The target was a glycosyltransferase from Duncaniella.

Target sequence: MQPLFSIITVTYNAEDVLPATLKSIKEQTCHLYELIIIDGKSSDATVKIVQDANINNTEIVSEKDRGIYDAMNKGIQKAEGKWIC

Starting antibody Fv, numbered sequentially along each chain: VH: QVQLPESGPRLVKPSETLSLTCSVSGEFISGAGYYWTWIRQHPGKGLEWIGNIDRRGSTNYSPSLKTRLTISIDTSKNQFYLRLNSATAADTAVYYCARARSQIELGDRPALSFDVWGQGTTVTVSS VL: DIVMTQSPLSLPVTPGEPASISCRSSQSVLHSDGYTFLDWYLQKPGQSPQLLIYLGSNRASGVPDRFSGSGSGTYFTLKISRVEAEDVGVYYCMQSIQRTLTFGQGTKVEIK

Predicted complex (target, then binder):
């Protein structure tokens, strides 16, 4: 079996906005998806916020990236969902 | 609620293959960020990591068991498996399956935590 | 393989008093990015192990705040600020900085 959707979220020092995004994901009525966080080596609470949300089927990769396209490519390589969002 | 029941023969004869199944319920075995793991505990002793497998079939094995060990995954059945060839009395233990969550991956190194455990199954290797 | 060595191996405790368990690793479990790949687990009598602390100092979901982890590099401490009767069992440290994961030998905590 595989998830229906892969949700790819690129983050960098996003502690102020990320909680609302994670709340929206947690409130989905369909749980047939995975969450892939591509973090650009945040120095704030971004990574901790994702870990504390304790969302199943979540992968956090943290490394310095070269921009939004590089981060999205990393997410696509990790994804196993039938659809990527 | 995620559960990881172990199943398989409780008695194995020496030289035969120890085979166990872990059935994952309550979630997809193919979800992101998980390493499906076998851990054992010898009578009166501590925990020993055996090996793991990810959703793409990539494995890591304990060096002391590697030559006898096969871990495999069947995502269509939501199961993963342990095979340990040439069993000896030293393989007598409680065997756990466990889900390792990657807390963060740094330079292809996941920090792994066993956040869900099966109840364990006792396997005795004896004549 | 990284050898994880716990001390003490047996720790009799009195409810209401603090307790401390140490763990040493034969090599550093600190990643160059500053994360400590060190967990603590509790195995209560007759139960499967459960995660207490991850990444050196983070409490797992549902773990009371009387449990705290500290240390870095090769020396780590788990502290229980006020021991309760339900805290008895065997505590294990574990490293995941290498592809081969290893546990300490365990510390048995029991009521005096």
């Amino acid at each position: 079996m595989q998830p229906l959707f892969s949700i790819i979220t690129v983050t960098y020092n996003a502690e102020d906005v990320l909680p609302a995004t994670l709340k929206s994901i947690k409130e989905q009525t369909c749980h047939l998806y995975e969450l892939i966080i591509i973090d650009g080596k945040s120095s704030d609470a971004t990574v901790k916020i994702v870990q504390d949300a304790n969302i199943n089927n979540t992968e956090i990769v943290s490394e310095k990236d070269r921009g939004i396209y590089d981060a999205m490519n990393k997410g696509i390589q990790k994804a196993e969902g039938k659809w990527i969002c | 609620q995620v559960q990881l029941p172990e199943s398989g023969p409780r008695l194995v004869k020496p030289s035969e293959t120890l085979s166990l199944t872990c059935s994952v319920s309550g979630e997809f075995i193919s979800g992101a960020g998980y390493y499906w793991t076998w851990i054992r505990q010898h009578p009166g002793k501590g925990l020993e990591w055996i090996g793991n497998i990810d959703r793409r079939g990539s494995t890591n094995y304990s060096p002391s068991l590697k030559t006898r060990l096969t871990i495999s995954i069947d995502t269509s059945k939501n199961q993963f498996y342990l095979r340990l060839n040439s069993a000896t009395a030293a393989d007598t233990a409680v065997y756990y399956c466990a889900r390792a969550r990657s807390q963060i991956e740094l330079g292809d190194r996941p920090a792994l935590s066993f956040d869900v455990w099966g109840q364990g199954t006792t396997v005795t290797v004896s004549s | 393989d990284i050898v994880m060595t716990q001390s003490p191996l047996s720790l009799p405790v009195t409810p209401g008093e603090p307790a401390s368990i140490s763990c040493r690793s034969s090599q550093s479990v600190l990643h160059s990015d500053g994360y400590t790949f060190l967990d603590w687990y509790l195995q209560k009598p007759g139960q499967s192990p459960q995660l207490l602390i991850y990444l050196g100092s983070n409490r797992a979901s549902g773990v009371p705040d009387r449990f705290s982890g500290s240390g870095s590099g090769t020396y780590f401490t788990l502290k229980i600020s006020r021991v309760e009767a339900e805290d008895v069992g065997v505590y294990y440290c574990m490293q995941s900085i290498q592809r081969t994961l290893t546990f300490g030998q365990g510390t048995k905590v029991e009521i005096k």

Nothing was measured: all structures and effects on binding were computed predictions.

## Mutant 1

The combined change of heavy G33N, heavy Q103L and light N58V seemed to hurt predicted binding severely. In the starting design, which served as the first reference, heavy G33 lay near target T58 and E59, the heavy Q103 backbone hydrogen-bonded to target Q51, and light N58 grazed target K48. The mutant could not be placed reliably on the target, so the cause remained unknown.

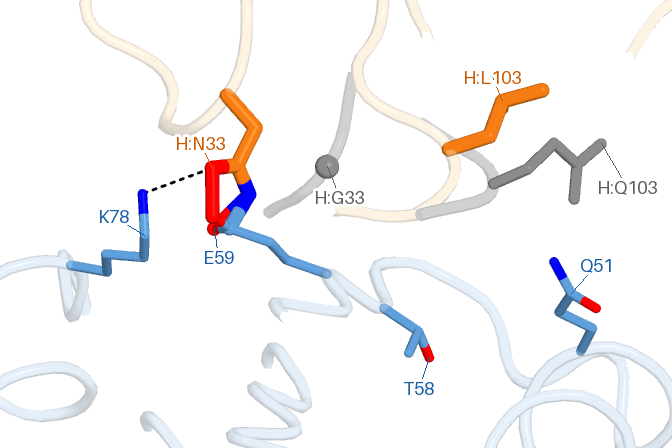
Heavy Q103L and G33N near target Q51, T58, E59 and K78, with old side chains in gray, new ones in orange and target residues in blue. Dashes in these pictures mark polar contacts in a single prediction; the text counts only contacts that most of the models share.

## Mutant 2

The mutant with heavy Q103F, heavy L106T and light S61L showed essentially unchanged predicted binding. Heavy F103 kept the backbone hydrogen bond to target Q51 and added packing against it. Heavy T106 exchanged packing on target S62 for a hydrogen bond to its backbone, while light 61 stayed at the margin of target N54. These contacts brought no net advantage, and the reference was retained.

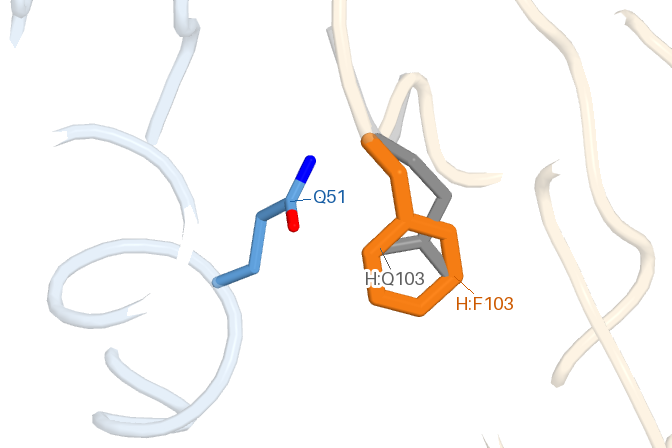
Heavy Q103F beside target Q51.

## Mutant 3

With heavy R101S, heavy I104L and light Y54F, the antibody was predicted to bind less tightly than the reference. Heavy R101 had hydrogen-bonded to target N56 and the I55 backbone; serine, presumably too short, made no lasting contact. Heavy L104 still met target V47 but traded S62 for I60, and light 54 remained peripheral. The lost arginine bonds were a plausible cause, though not an isolated one.

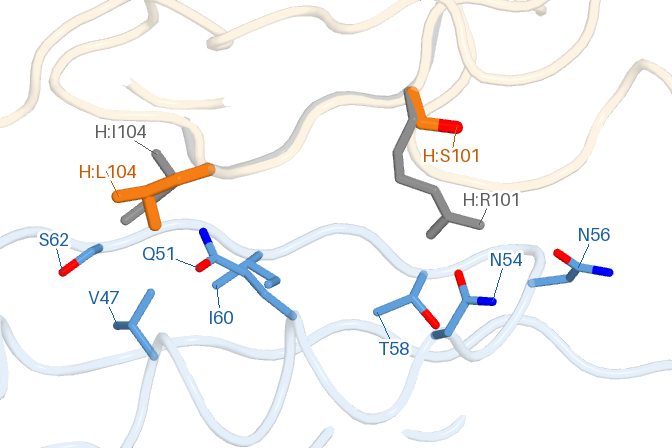
Heavy I104L and R101S among target V47, N56, I60 and S62.

## Mutant 4

The heavy A32Y and R101T substitutions appeared to damage modelled binding greatly. Heavy A32 had fitted against target E34, with backbone hydrogen bonds to E34 and T58, and heavy R101 had reached target I55 and N56. No dependable complex emerged. Tyrosine may have been too large for the alanine's space, or threonine too short to replace arginine.

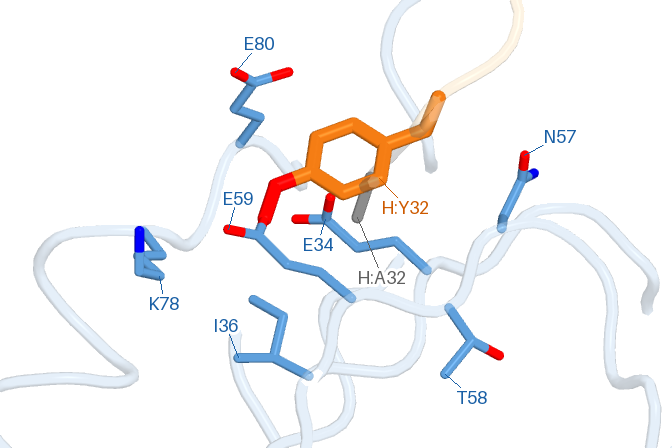
Heavy A32Y near target E34, N57, T58 and E59.

## Mutant 5

The heavy G31H, A32S and E105Q mutant showed poorer predicted binding. Where glycine had made little contact, heavy H31 packed against target P3 and N57 and hydrogen-bonded to the latter. Heavy S32 gained a bond to target E59 but lost the backbone pairing with T58. Heavy Q105 kept its backbone bonds to target I60 and S62 while giving up the salt bridge to K78. This mixture of gains and losses pointed to no single cause.

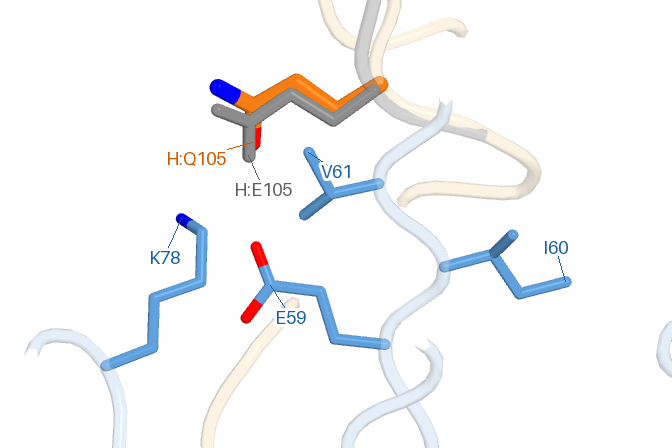
Heavy E105Q beside target E59, I60, V61 and K78.

## Mutant 6

Carrying heavy F28K and light N58F, the antibody was expected to bind far less tightly than the reference. Heavy F28 had rested on target M1 and L32, nonpolar side chains that probably suited a ring better than a charged lysine. Light N58 had only brushed target K48. The mutant's position was too uncertain to reveal new contacts.

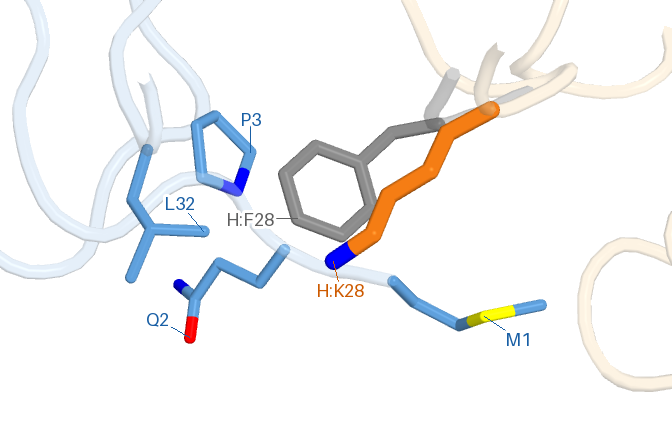
Heavy F28K near target M1, Q2, P3 and L32.

## Mutant 7

Together, heavy R101S, heavy E105H and light L55P seemed to weaken predicted binding sharply. They removed the arginine that bonded to target I55 and N56, the glutamate paired with target K78, and a leucine at the edge of target Q51. Proline might also have distorted its light-chain loop, but there was no trustworthy complex in which to check this.

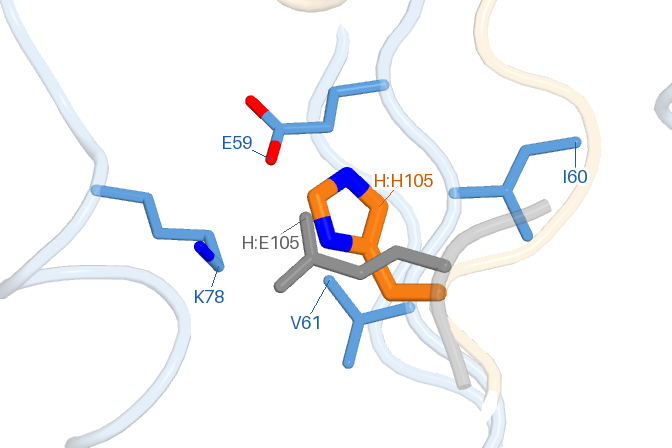
Heavy E105H beside target E59, I60, V61 and K78.

## Mutant 8

The heavy F28Y, A32E and R55D mutant showed much poorer computed binding, with no well-defined placement. In the reference, heavy F28 covered target M1 and L32, heavy A32 touched target E34, and heavy R55 formed a salt bridge with that glutamate while lying against target E80. Two new carboxylates at this acidic patch were likely to be repelled.

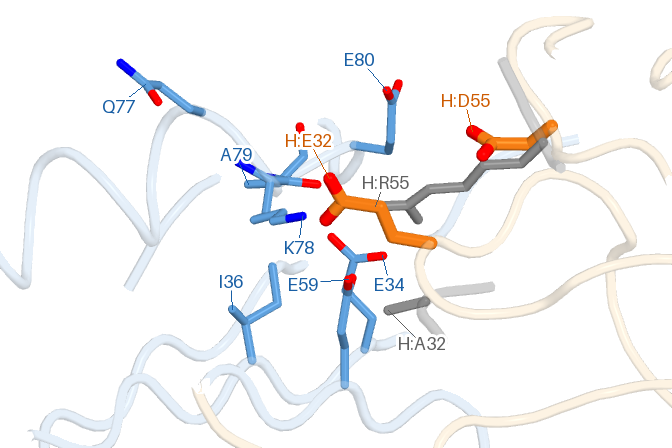
Heavy A32E and R55D, overlaid on the reference pose, near target E34, E59, K78 and E80.

## Mutant 9

With heavy G31M, R55M and L106I, the antibody was predicted to bind much more weakly than the reference. Heavy G31 had skirted target E34 and N57, and heavy L106 had leaned on target S62. Methionine at heavy 55 preserved much of arginine's length but could not form its salt bridge to target E34. That loss was a reasonable suspect, although the new contacts could not be determined.

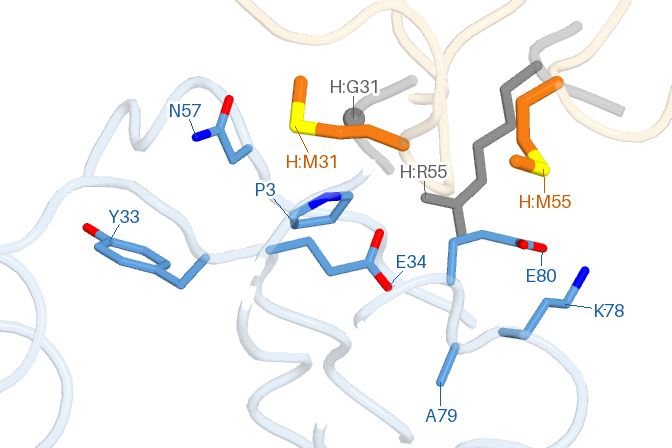
Heavy R55M and G31M near target P3, E34, N57 and E80.

## Mutant 10

The heavy G33A, R55T and I104E substitutions appeared very harmful to predicted binding and left the complex unresolved. Alanine added bulk near target T58 and E59, threonine removed the positive partner of target E34, and glutamate put a charge where isoleucine had packed against target V47 and S62. Any of these could have contributed. The starting design remained the reference.

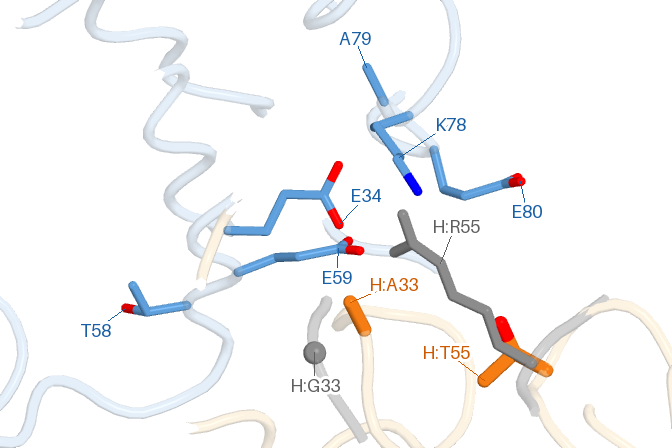
Heavy R55T and G33A, overlaid on the reference pose, near target E34, T58, E59 and E80.

## Mutant 11

The heavy G31F and E105T mutant showed better predicted binding and became the reference. Heavy F31 spread across target P3, L32, Y33 and N57, a surface that glycine had left almost unused. Heavy T105 retained the backbone hydrogen bonds to target I60 and S62 and the packing on V61. It lost the salt bridge to target K78, but also removed a negative charge from beside target E59.

Burial of the ring and relief of repulsion may both have helped, and threonine is generally well suited to strand pairing. The gain came despite the loss of the heavy A32 bond to target T58, the heavy Y34 bond to target N56, and heavy L106 packing on target S62.

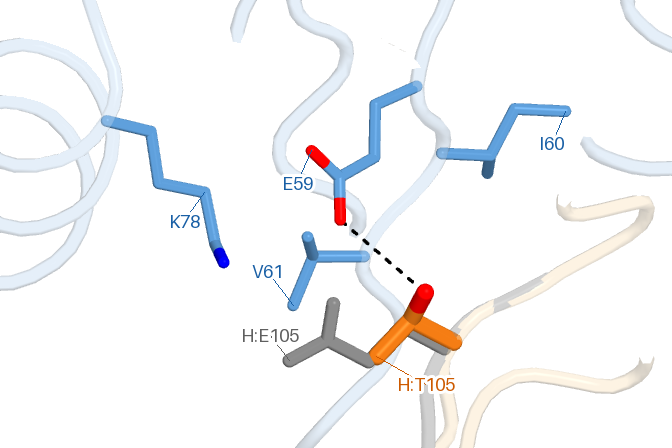
Heavy E105T beside target E59, I60, V61 and K78.

## Mutant 12

With heavy Y34N, heavy T105I and light Y35L, the antibody was expected to bind less tightly than the new reference. Heavy Y34 had packed against target N57 and hydrogen-bonded to its backbone; asparagine did neither. Light L35 lost a marginal contact with target V47. Heavy I105 preserved the strand pairing and added packing on target E59, so the missing tyrosines seemed the likelier explanation.

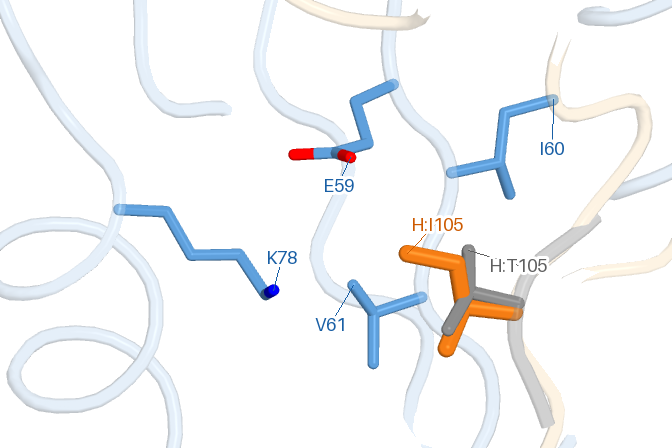
Heavy T105I beside target E59, I60, V61 and K78.

## Mutant 13

The heavy F31L and Y34S substitutions seemed to reduce modelled binding greatly. Leucine reached only target N57, abandoning P3, L32 and Y33, and serine lost the tyrosine's hold on N57. New contacts elsewhere with target N56 and E59 did not compensate. Broad aromatic side chains apparently mattered in this loop, although their separate contributions were unknown.

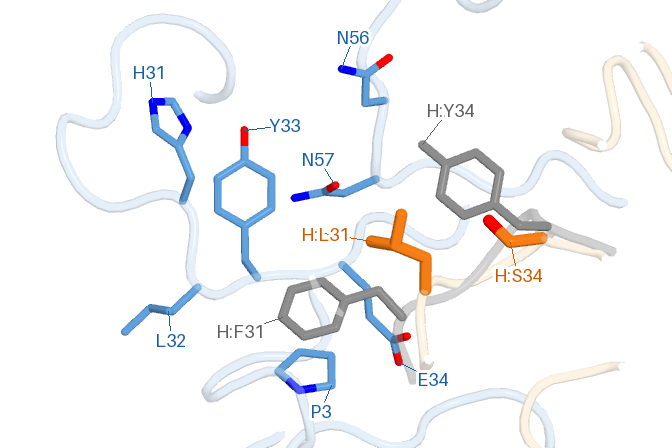
Heavy F31L and Y34S near target P3, L32, Y33 and N57.

## Mutant 14

The heavy F28Y, Q103R and P110S mutant showed stronger predicted binding, and all three substitutions were carried forward. Heavy Y28 lay on target M1 and L32 as phenylalanine had, heavy R103 kept the backbone bond to target Q51, and heavy 110 had no persistent target contact before or after. Heavy Y34 regained its hydrogen bond to target N56, but otherwise the contacts did not explain the improvement.

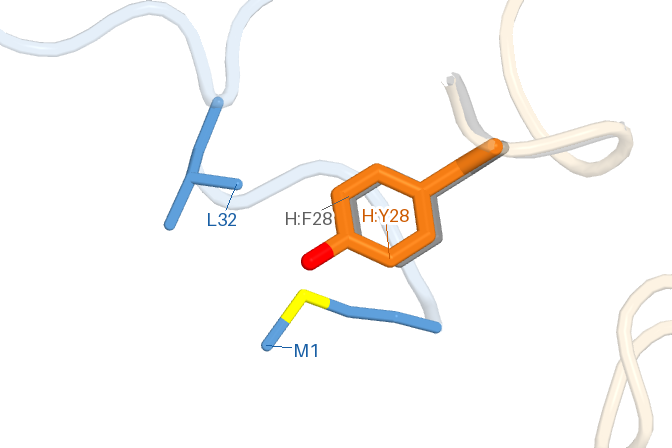
Heavy F28Y beside target M1 and L32.

## Mutant 15

Carrying heavy Y28T, heavy S30Y and light L55F, the antibody was predicted to bind less tightly than the reference. Heavy T28 held target M1 but lost L32. Heavy Y30 exchanged a bond to the target M1 backbone for contacts with Q2, P3 and E80, and light F55 settled against target Q51. Meanwhile, heavy F31 left target Y33, and heavy Y34 and R101 both lost their bonds to target N56. The new contacts may have come at the expense of more useful ones.

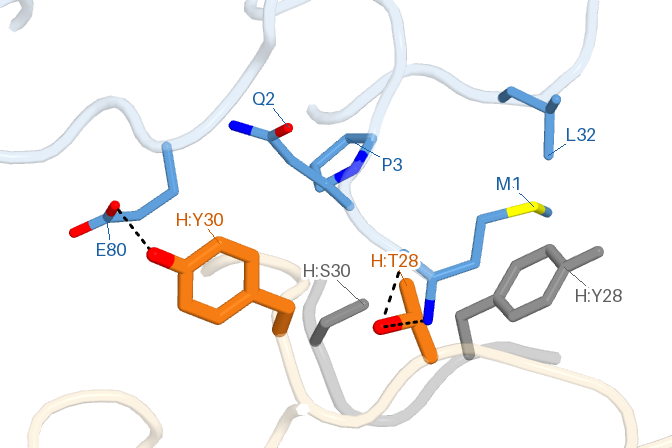
Heavy S30Y and Y28T near target M1, Q2, P3, L32 and E80.

## Mutant 16

The heavy R55K and I104V substitutions appeared to impair computed binding severely. Heavy K55 formed salt bridges with target E34 and E80 but lacked arginine's hydrogen bond to the K78 backbone, and neighbouring heavy R56 lost contacts with target Q77 and K78. Heavy V104 only skimmed target S62, where isoleucine had packed. Either arginine's branched hydrogen-bonding group or isoleucine's extra reach, or both, probably mattered.

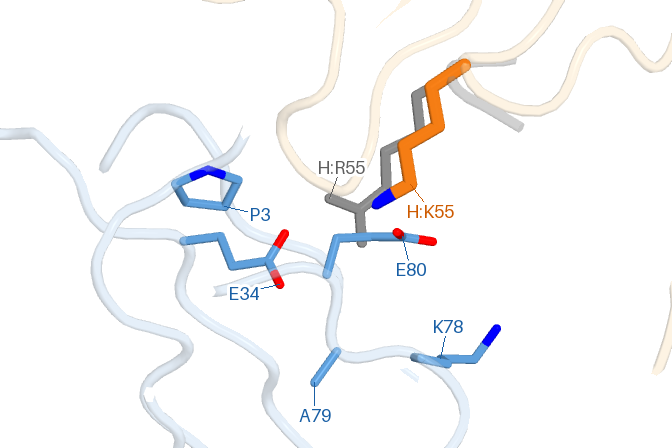
Heavy R55K near target E34, K78, A79 and E80.

## Mutant 17

With heavy L106I, light D33H and light Y35W, the antibody was predicted to bind more tightly than the reference, and the substitutions were kept. Light W35 packed against target V47 and Q51, which tyrosine had scarcely reached. Light H33 replaced a salt bridge to target K41 with packing. Heavy I106 loosened from target S62 and heavy Y28 left target L32, while the heavy G107 backbone gained a bond to target E63. The larger ring's coverage of the target helix offered one plausible explanation, though it was not tested alone.

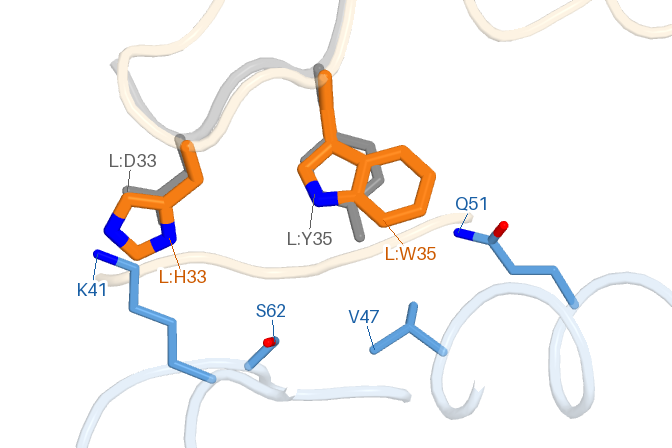
Light Y35W and D33H near target K41, V47, Q51 and S62.

## The resulting design

Mutant 17 was the best design overall, with a confidently modelled interface and far better predicted binding than the start. It carried heavy F28Y, G31F, Q103R, E105T, L106I and P110S, together with light D33H and Y35W.

Final sequence: VH: QVQLPESGPRLVKPSETLSLTCSVSGEYISFAGYYWTWIRQHPGKGLEWIGNIDRRGSTNYSPSLKTRLTISIDTSKNQFYLRLNSATAADTAVYYCARARSRITIGDRSALSFDVWGQGTTVTVSS VL: DIVMTQSPLSLPVTPGEPASISCRSSQSVLHSHGWTFLDWYLQKPGQSPQLLIYLGSNRASGVPDRFSGSGSGTYFTLKISRVEAEDVGVYYCMQSIQRTLTFGQGTKVEIK

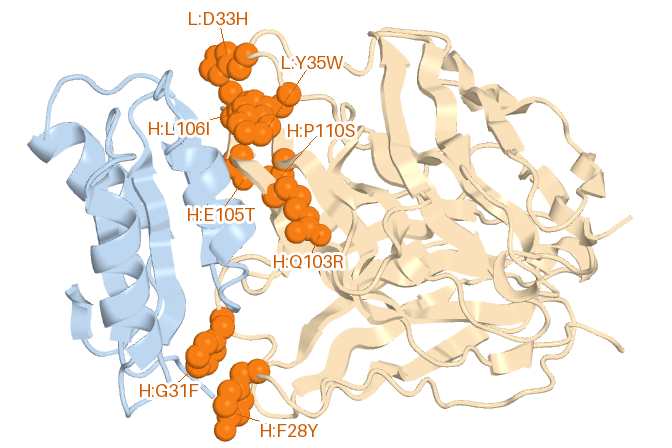
The final complex, with the target in pale blue, the antibody in pale orange and side chains that differ from the start as orange spheres.

## What the predictions favored

Because substitutions always came in groups, preferences at single positions were inferences. In the first heavy-chain loop, the predictions favored aromatic rings: at heavy 28 against target M1, at heavy 31 across target P3, L32, Y33 and N57, and at heavy 34 beside target N56 and N57. Heavy 32 and 33 were best left small.

Arginine was favored at heavy 55, which joined heavy R56 in engaging target E34, E80 and the backbone around K78, and at heavy 101, which reached target I55 and N56. Along the target's I60 to S62 strand, the preferred arrangement was isoleucine at heavy 104 and a neutral threonine at heavy 105, paired through its backbone. Tryptophan at light 35 extended the interface over target V47 and Q51.

The predictions argued against acidic residues facing target E34 and E80, against replacing the interface rings with smaller or charged side chains, and against disturbing the bonds to target N56 without a compensating gain. Every mutant that replaced heavy R55, R101 or I104 had poorer predicted binding, even when the replacement was as similar as lysine for heavy R55.